Side-chain swaps in a minibinder against a bacterial orphan protein

The target is an orphan protein from bacteria.

Target sequence: MKYLLLIMLFSASTSFNAWANDEQNDELMLTIFLKHDQSKNLSEIKEILNNTNFYKHFPPEGATVESWKVMMGIGQVVTLRFPAALLPKVNLSIERYGWKAYSTEFYPTYNLYPIVKEEIKKARTNN

Starting binder sequence: SQRAKKFVARNVQIIRSLIKEGFARKAKKIIEGFEKAIKDGDEPEDKAVILREELKILKEELANA

Backbone model:
């Protein structure tokens, strides 16, 4: 009984720390914009990707695809999850095999929805 | 090269942002990953020269955070 109360109090405290510490596990989530070069048509881009073997090398082994979508008017948006130490390999896979076809931007990402979901639930409960 | 400088700058910005946001362990792992990549010869030398200097600075920032 005493340990369950300590665990609950520590868990409540660690809920805020877990939000900060969820990004403290050894994994990084990275959102990559593979932006279409408007000077090239889709056939030219496909040929470049075939010649570089882009899909053989990107994403590199060890990275999990969280999402891979088209953002119309911009290009492809890929979110990867991987051990943070793998970032150089992720970079090199894009640099070596993707830069002839795409201009790229990338941003560290974390999943805010679990926190927002609880805030929405809290805001809508007790009224 | 200019392209190498821009790419390093983006990675430095990512690491520095993680340090500021309190994700020190994650920042440390990325730094270690780059150090290993340089040691193993995976990084092109023009990029590696810039990385070595920037990583030294970032490690000081991490230690002081």
């Amino acid at each position: 009984m005493k340990y369950l109360l300590l665990i609950m109090l520590f868990s409540a405290s660690t809920s805020f720390n877990a939000w900060a510490n969820d990004e403290q596990n050894d994994e990084l989530m990275l959102t990559i914009f593979l932006k279409h070069d408007q000077s090239k048509n889709l056939s030219e881009i496909k040929e470049i990707l075939n010649n570089t073997n882009f899909y053989k090398h990107f994403p590199p082994e060890g990275a999990t695809v969280e999402s891979w979508k088209v953002m119309m008017g911009i290009g492809q948006v890929v979110t990867l999850r991987f051990p943070a130490a793998l970032l150089p390999k992720v970079n090199l896979s894009i640099e070596r095999y993707g830069w002839k076809a795409y201009s790229t931007e990338f941003y560290p990402t974390y999943n805010l929805y679990p926190i927002v979901k609880e805030e929405i639930k809290k805001a809508r409960t007790n009224n | 090269s200019q392209r190498a400088k821009k790419f390093v700058a983006r990675n430095v910005q990512i690491i520095r942002s993680l340090i500021k946001e309190g994700f020190a362990r994650k920042a440390k792992k990325i730094i270690e990953g780059f150090e290993k990549a340089i040691k193993d010869g995976d990084e092109p030398e023009d990029k590696a020269v810039i990385l070595r200097e920037e990583l030294k600075i970032l490690k000081e920032e991490l230690a002081n955070a």

Nothing here is measured in a lab: every structure and every effect is a computed prediction.

Round 1 makes Gly33Trp in the binder's second helix. After this swap, the predicted affinity is far lower than the starting design's. Gly33 just grazes target Ala85 and Pro88, and with tryptophan there the binder cannot be placed reliably. The two helices probably sit too close to admit a large ring.

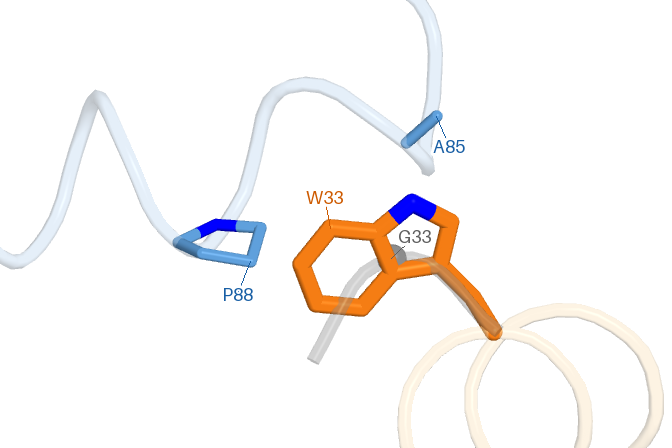
Gly33Trp near target Ala85 and Pro88, with the old side chain gray, the new one orange and target residues blue. Here and below, any dashes link polar atoms that lie close in one sampled model; the text counts only contacts that most of the models share.

Round 2 tries Phe34Ile, next door. According to the prediction, it makes the binder worse at holding the target. Both side chains rest on target Pro88, but a flat aromatic ring may cover proline better than branched isoleucine does. New polar contacts elsewhere, including a salt bridge from binder Arg3 to target Glu95, apparently don't compensate.

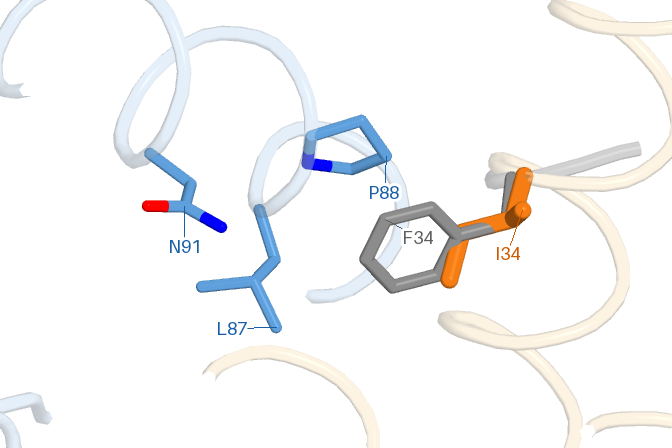
Phe34Ile with target Leu87, Pro88 and Asn91.

Round 3 pairs Arg3Leu with Gly33Gln, which leaves the design a far weaker binder in the prediction. Arg3, in the first helix, originally lies against target Trp99, but this variant has no dependable binding arrangement. The swaps aren't separated, though crowding at binder position 33 would fit round 1.

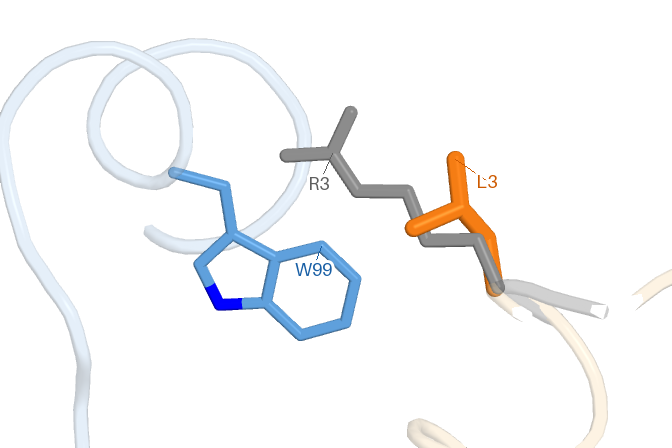
Arg3Leu beside target Trp99.

Round 4 changes two loop residues with Gly22Leu and Glu43Trp. What this does, basically, is sharply reduce predicted binding. Gly22 has no consistent target contact, and Glu43 only brushes target Pro88 and Leu92. The new complex is too uncertain to read, so the contacts can't explain the loss.

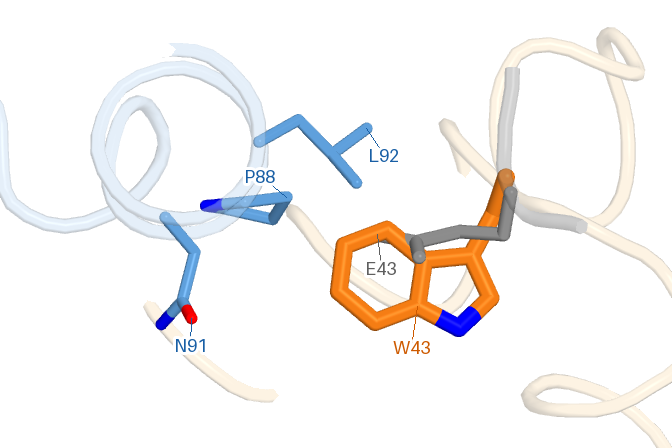
Glu43Trp with target Pro88, Asn91 and Leu92.

Round 5 combines Arg25Leu and Glu43Arg. After these swaps, the computed affinity is about the same, so the starting design stays. In the second helix, Leu25 trades a salt bridge with target Asp26 for packing against that residue and Gln24. Binder Arg43 meanwhile gains a salt bridge with target Glu95. Loss and gain may cancel, or neither may matter much.

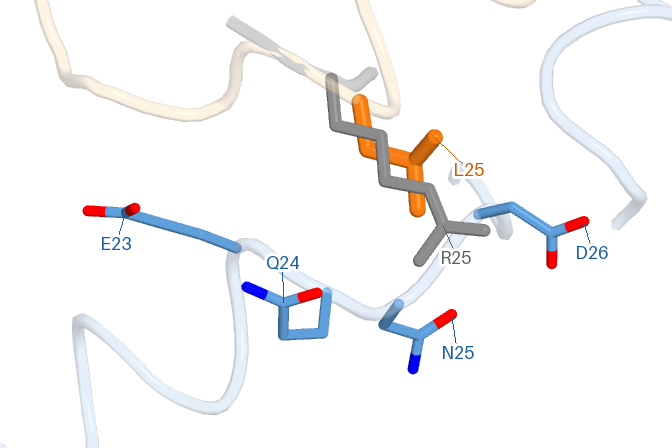
Arg25Leu with target Glu23, Gln24, Asn25 and Asp26.

Round 6 tries Arg3Phe with Gly33His. The prediction is that they make the binder far worse at holding the target. Phenylalanine could in principle stack on target Trp99, where Arg3 rests, but no trustworthy complex emerges. Three different replacements of binder Gly33 now share that result, which suggests a lack of room beside target Ala85 and Pro88.

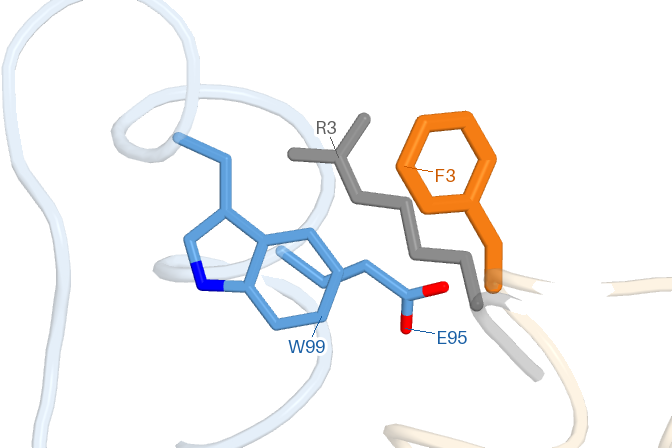
Arg3Phe with target Glu95 and Trp99.

Round 7 brings Phe23Lys in a loop and Lys47Trp in the third helix, leaving a much weaker predicted binder. Position 23 moves from a light touch on target Glu23 to packing against Asp22. Binder Trp47 lies on target Glu95 and Trp99 but cannot make lysine's salt bridge to Glu95. Losing that charge pair, the loop's aromatic ring, or both could be responsible.

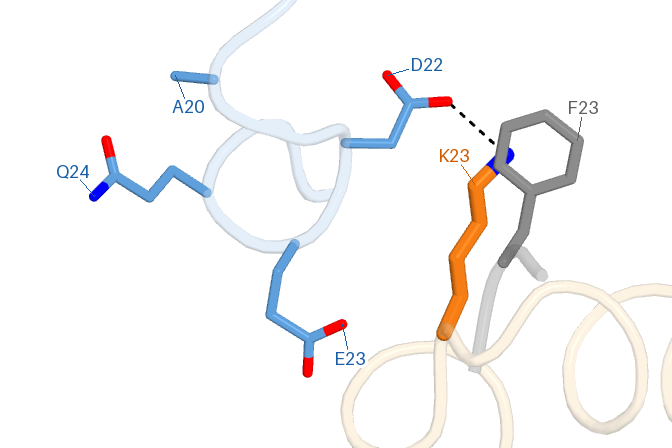
Phe23Lys with target Ala20, Asp22, Glu23 and Gln24.

Round 8 is Arg25Asp plus Glu43Tyr, and what the pair does is greatly reduce modelled binding. Tyr43 settles against target Pro88 and Leu92 and hydrogen bonds to the Pro88 backbone. Asp25, however, loses the salt bridge to target Asp26 and finds no steady partner. Since leucine is tolerated here in round 5, a negative charge near this acidic loop is a plausible culprit, though the tyrosine isn't cleared.

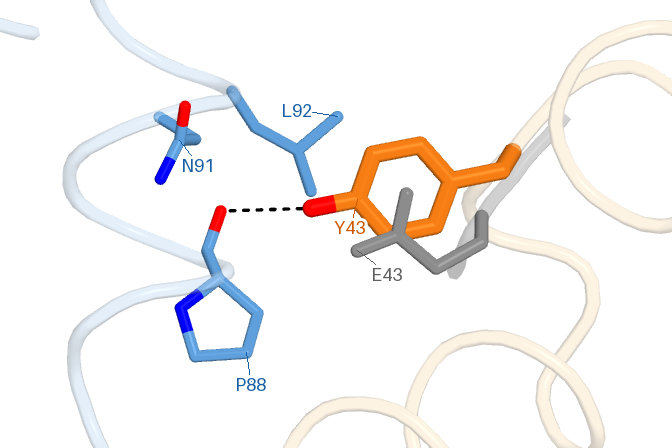
Glu43Tyr with target Pro88, Asn91 and Leu92.

Round 9 makes Ile14Trp in the first helix and Pro44Tyr in a loop. After both, the predicted affinity is lower. Ile14 sits on target Phe106 and Pro108, while tryptophan keeps Pro108 and exchanges Phe106 for target Leu28, Leu30 and Leu87. Tyr44 reaches target Pro88 and Leu92, where proline has no steady contact. The extra packing doesn't explain the drop; perhaps the loop misses proline's rigidity.

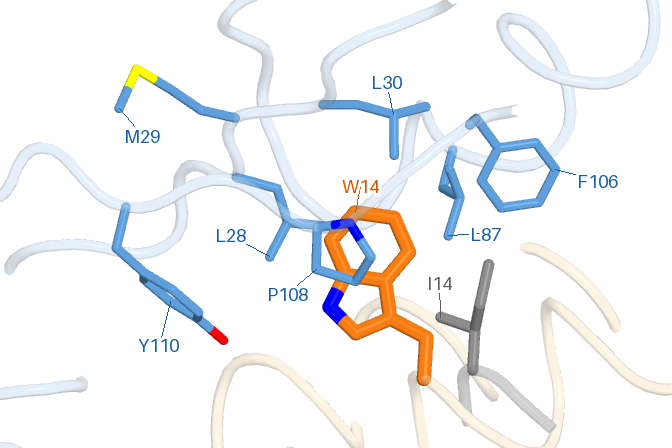
Ile14Trp among target Leu28, Leu30, Leu87, Phe106 and Pro108.

Round 10 tries Ile30Ala in the second helix. According to the prediction, it makes the binder better at holding the target, and it is carried forward. Isoleucine presses on target Ala84 and Leu87, whereas alanine only skims them. Binder Arg10 gains a hydrogen bond to the backbone of target Thr104, and binder Asn11 packs against target Asn91. Less bulk probably lets the surrounding interface seat better.

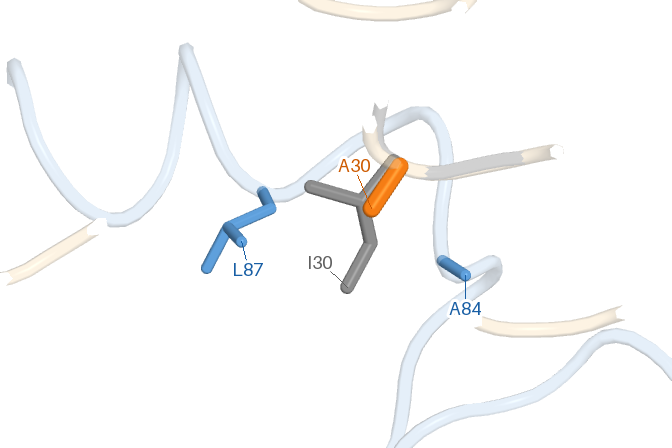
Ile30Ala near target Ala84 and Leu87, with the old binder overlaid on the new pose.

Round 11 makes Ala30Leu, which leaves a far weaker predicted binder than the best design so far. Leucine restores the packing on target Ala84 and Leu87, while binder Arg10 loses its bonds to target Thr104 and binder Asn11 its packing on target Asn91. With isoleucine and leucine both behind alanine, size looks like the problem.

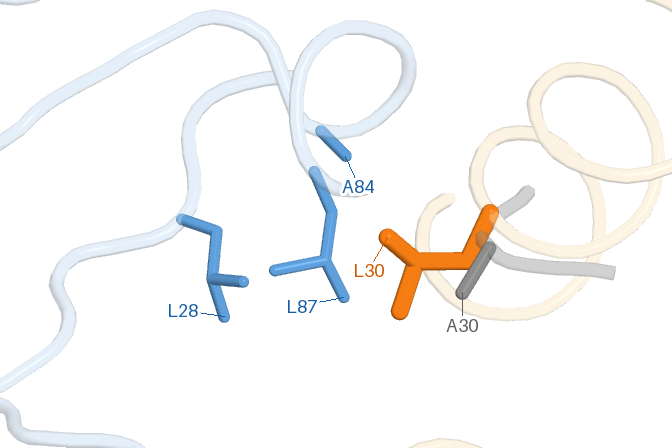
Ala30Leu with target Leu28, Ala84 and Leu87.

Round 12 combines Phe7Tyr in the first helix with Gly22Ala. The effect, basically, is a large cut in predicted binding. Tyr7 keeps phenylalanine's contacts with target Asn91 and Glu95 and adds Leu92, while Ala22 grazes target Glu23. None of that explains the loss. Round 4 also replaces binder Gly22, so the loop may need a backbone shape that glycine adopts most easily.

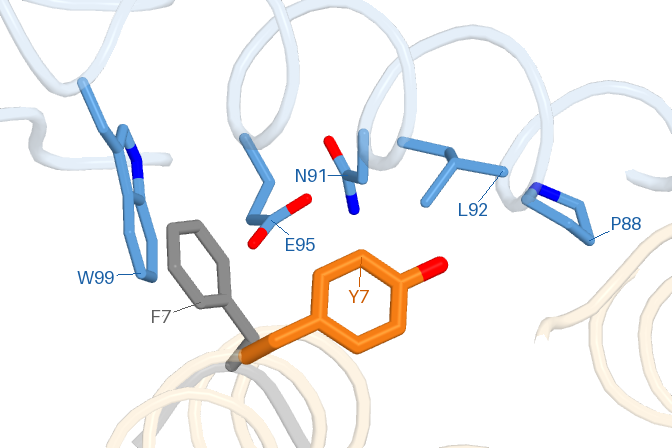
Phe7Tyr with target Asn91, Leu92, Glu95 and Trp99.

Round 13 tries Phe23Val and Glu43Asp. After these swaps, the expected affinity is far lower. In the best design so far, Phe23 leans on target Tyr110, and valine holds no steady contact. Asp43 gains a salt bridge with target Arg96, but binder Ile14 comes off target Pro108. Together with round 7, this hints that the ring at 23 matters, although neither round isolates it.

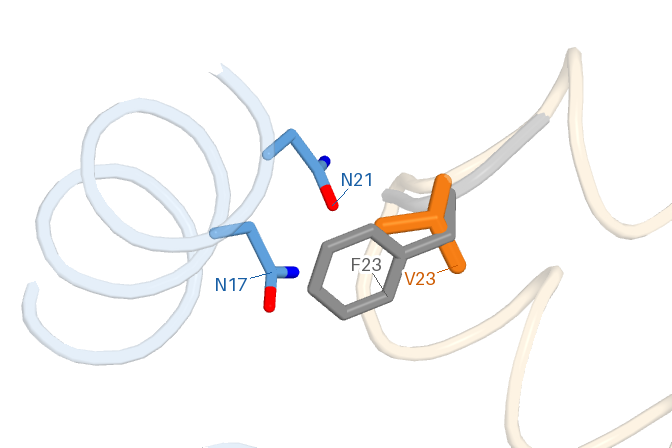
Phe23Val with target Asn17 and Asn21, the old binder overlaid on the new pose.

Round 14 pairs Phe7Asn with Lys29Leu in the second helix. They are predicted to make the binder better at holding the target, and both are kept. Asn7 replaces ring packing on target Asn91 with a hydrogen bond and still touches Glu95, which may suit this polar patch. Leu29 rests on target Asp26, as lysine does. The credit can't be split between them.

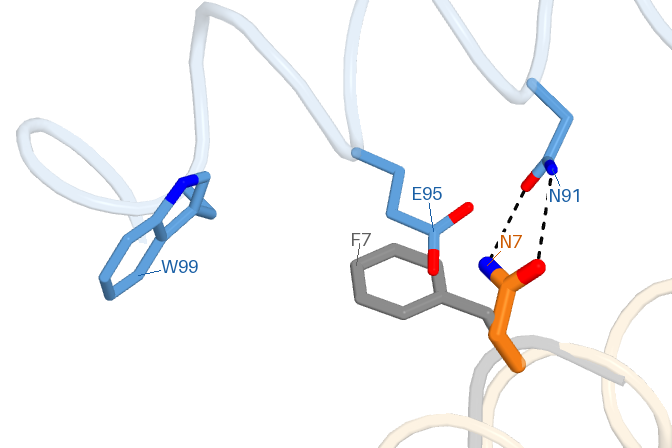
Phe7Asn with target Asn91, Glu95 and Trp99.

Round 15 makes Glu21Arg and Lys26Thr, leaving an about equally good binder in the prediction, and neither is kept. Position 21, in the first helix, makes no lasting target contact with either charge. In the second helix, Lys26 hydrogen bonds to the backbone of target Asn25 and Glu27. Threonine keeps the first bond and packs against target Leu28, possibly an even trade.

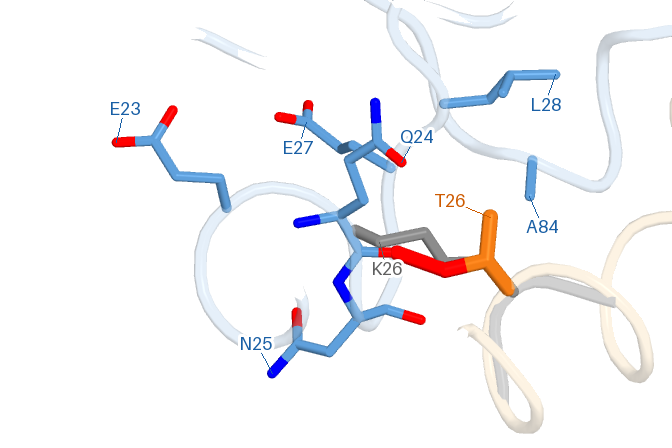
Lys26Thr with target Asn25, Glu27 and Leu28.

Round 16 makes Asn7His and Ser17Thr, both in the first helix. What they do is boost predicted binding, and both stay. His7 remains against target Glu95 without the bond to Asn91, and binder Asn11 shifts its hydrogen bond from target Asn91 to Glu95. Thr17, with its extra methyl group, packs against target Pro108, which serine only brushes, and binder Leu18 joins it. Either swap could account for the gain.

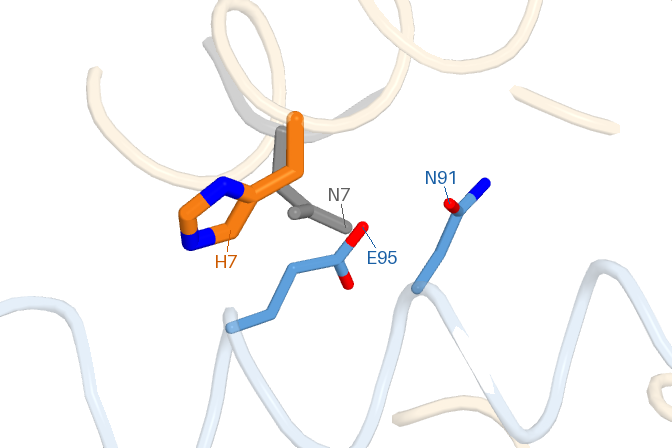
Asn7His with target Asn91 and Glu95.

The best design overall carries Phe7His, Ser17Thr, Lys29Leu and Ile30Ala relative to the start. It is predicted to bind far better than the start, with a confidently modelled interface.

Final sequence: SQRAKKHVARNVQIIRTLIKEGFARKAKLAIEGFEKAIKDGDEPEDKAVILREELKILKEELANA

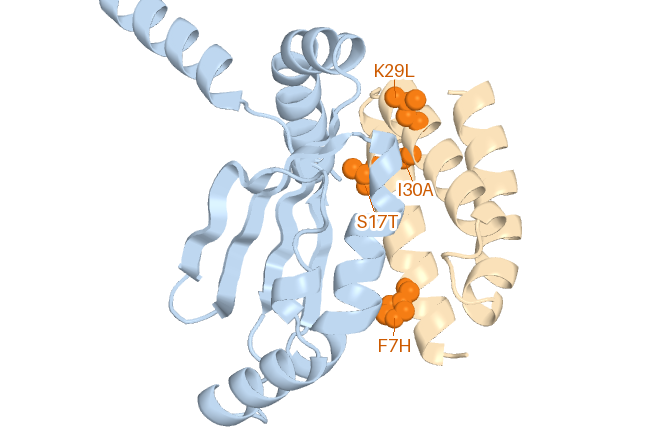
The whole final complex, with the target pale blue, the binder pale orange and the side chains that differ from the start as orange spheres.

The predictions favor a first helix that covers the hydrophobic patch around target Phe106 and Pro108 with moderately sized side chains, here Ile14, Thr17 and Leu18, helped by Arg10. Toward target Glu95, the best design offers polar His7 and Asn11 plus a salt bridge from Lys47, while binder Arg3 lies on target Trp99.

On the binder's second helix, they favor small residues facing target Ala84 through Pro88, namely alanine at 30 and glycine at 33, beside an aromatic Phe34. These preferences have the cleanest support, from single swaps. Paired swaps more tentatively favor keeping binder Gly22, Phe23 and Lys47, and keeping negative charge off position 25, opposite target Asp26. Above all, they argue against bulk at binder positions 30 and 33, and against assuming that a bigger side chain with more contacts means better predicted binding.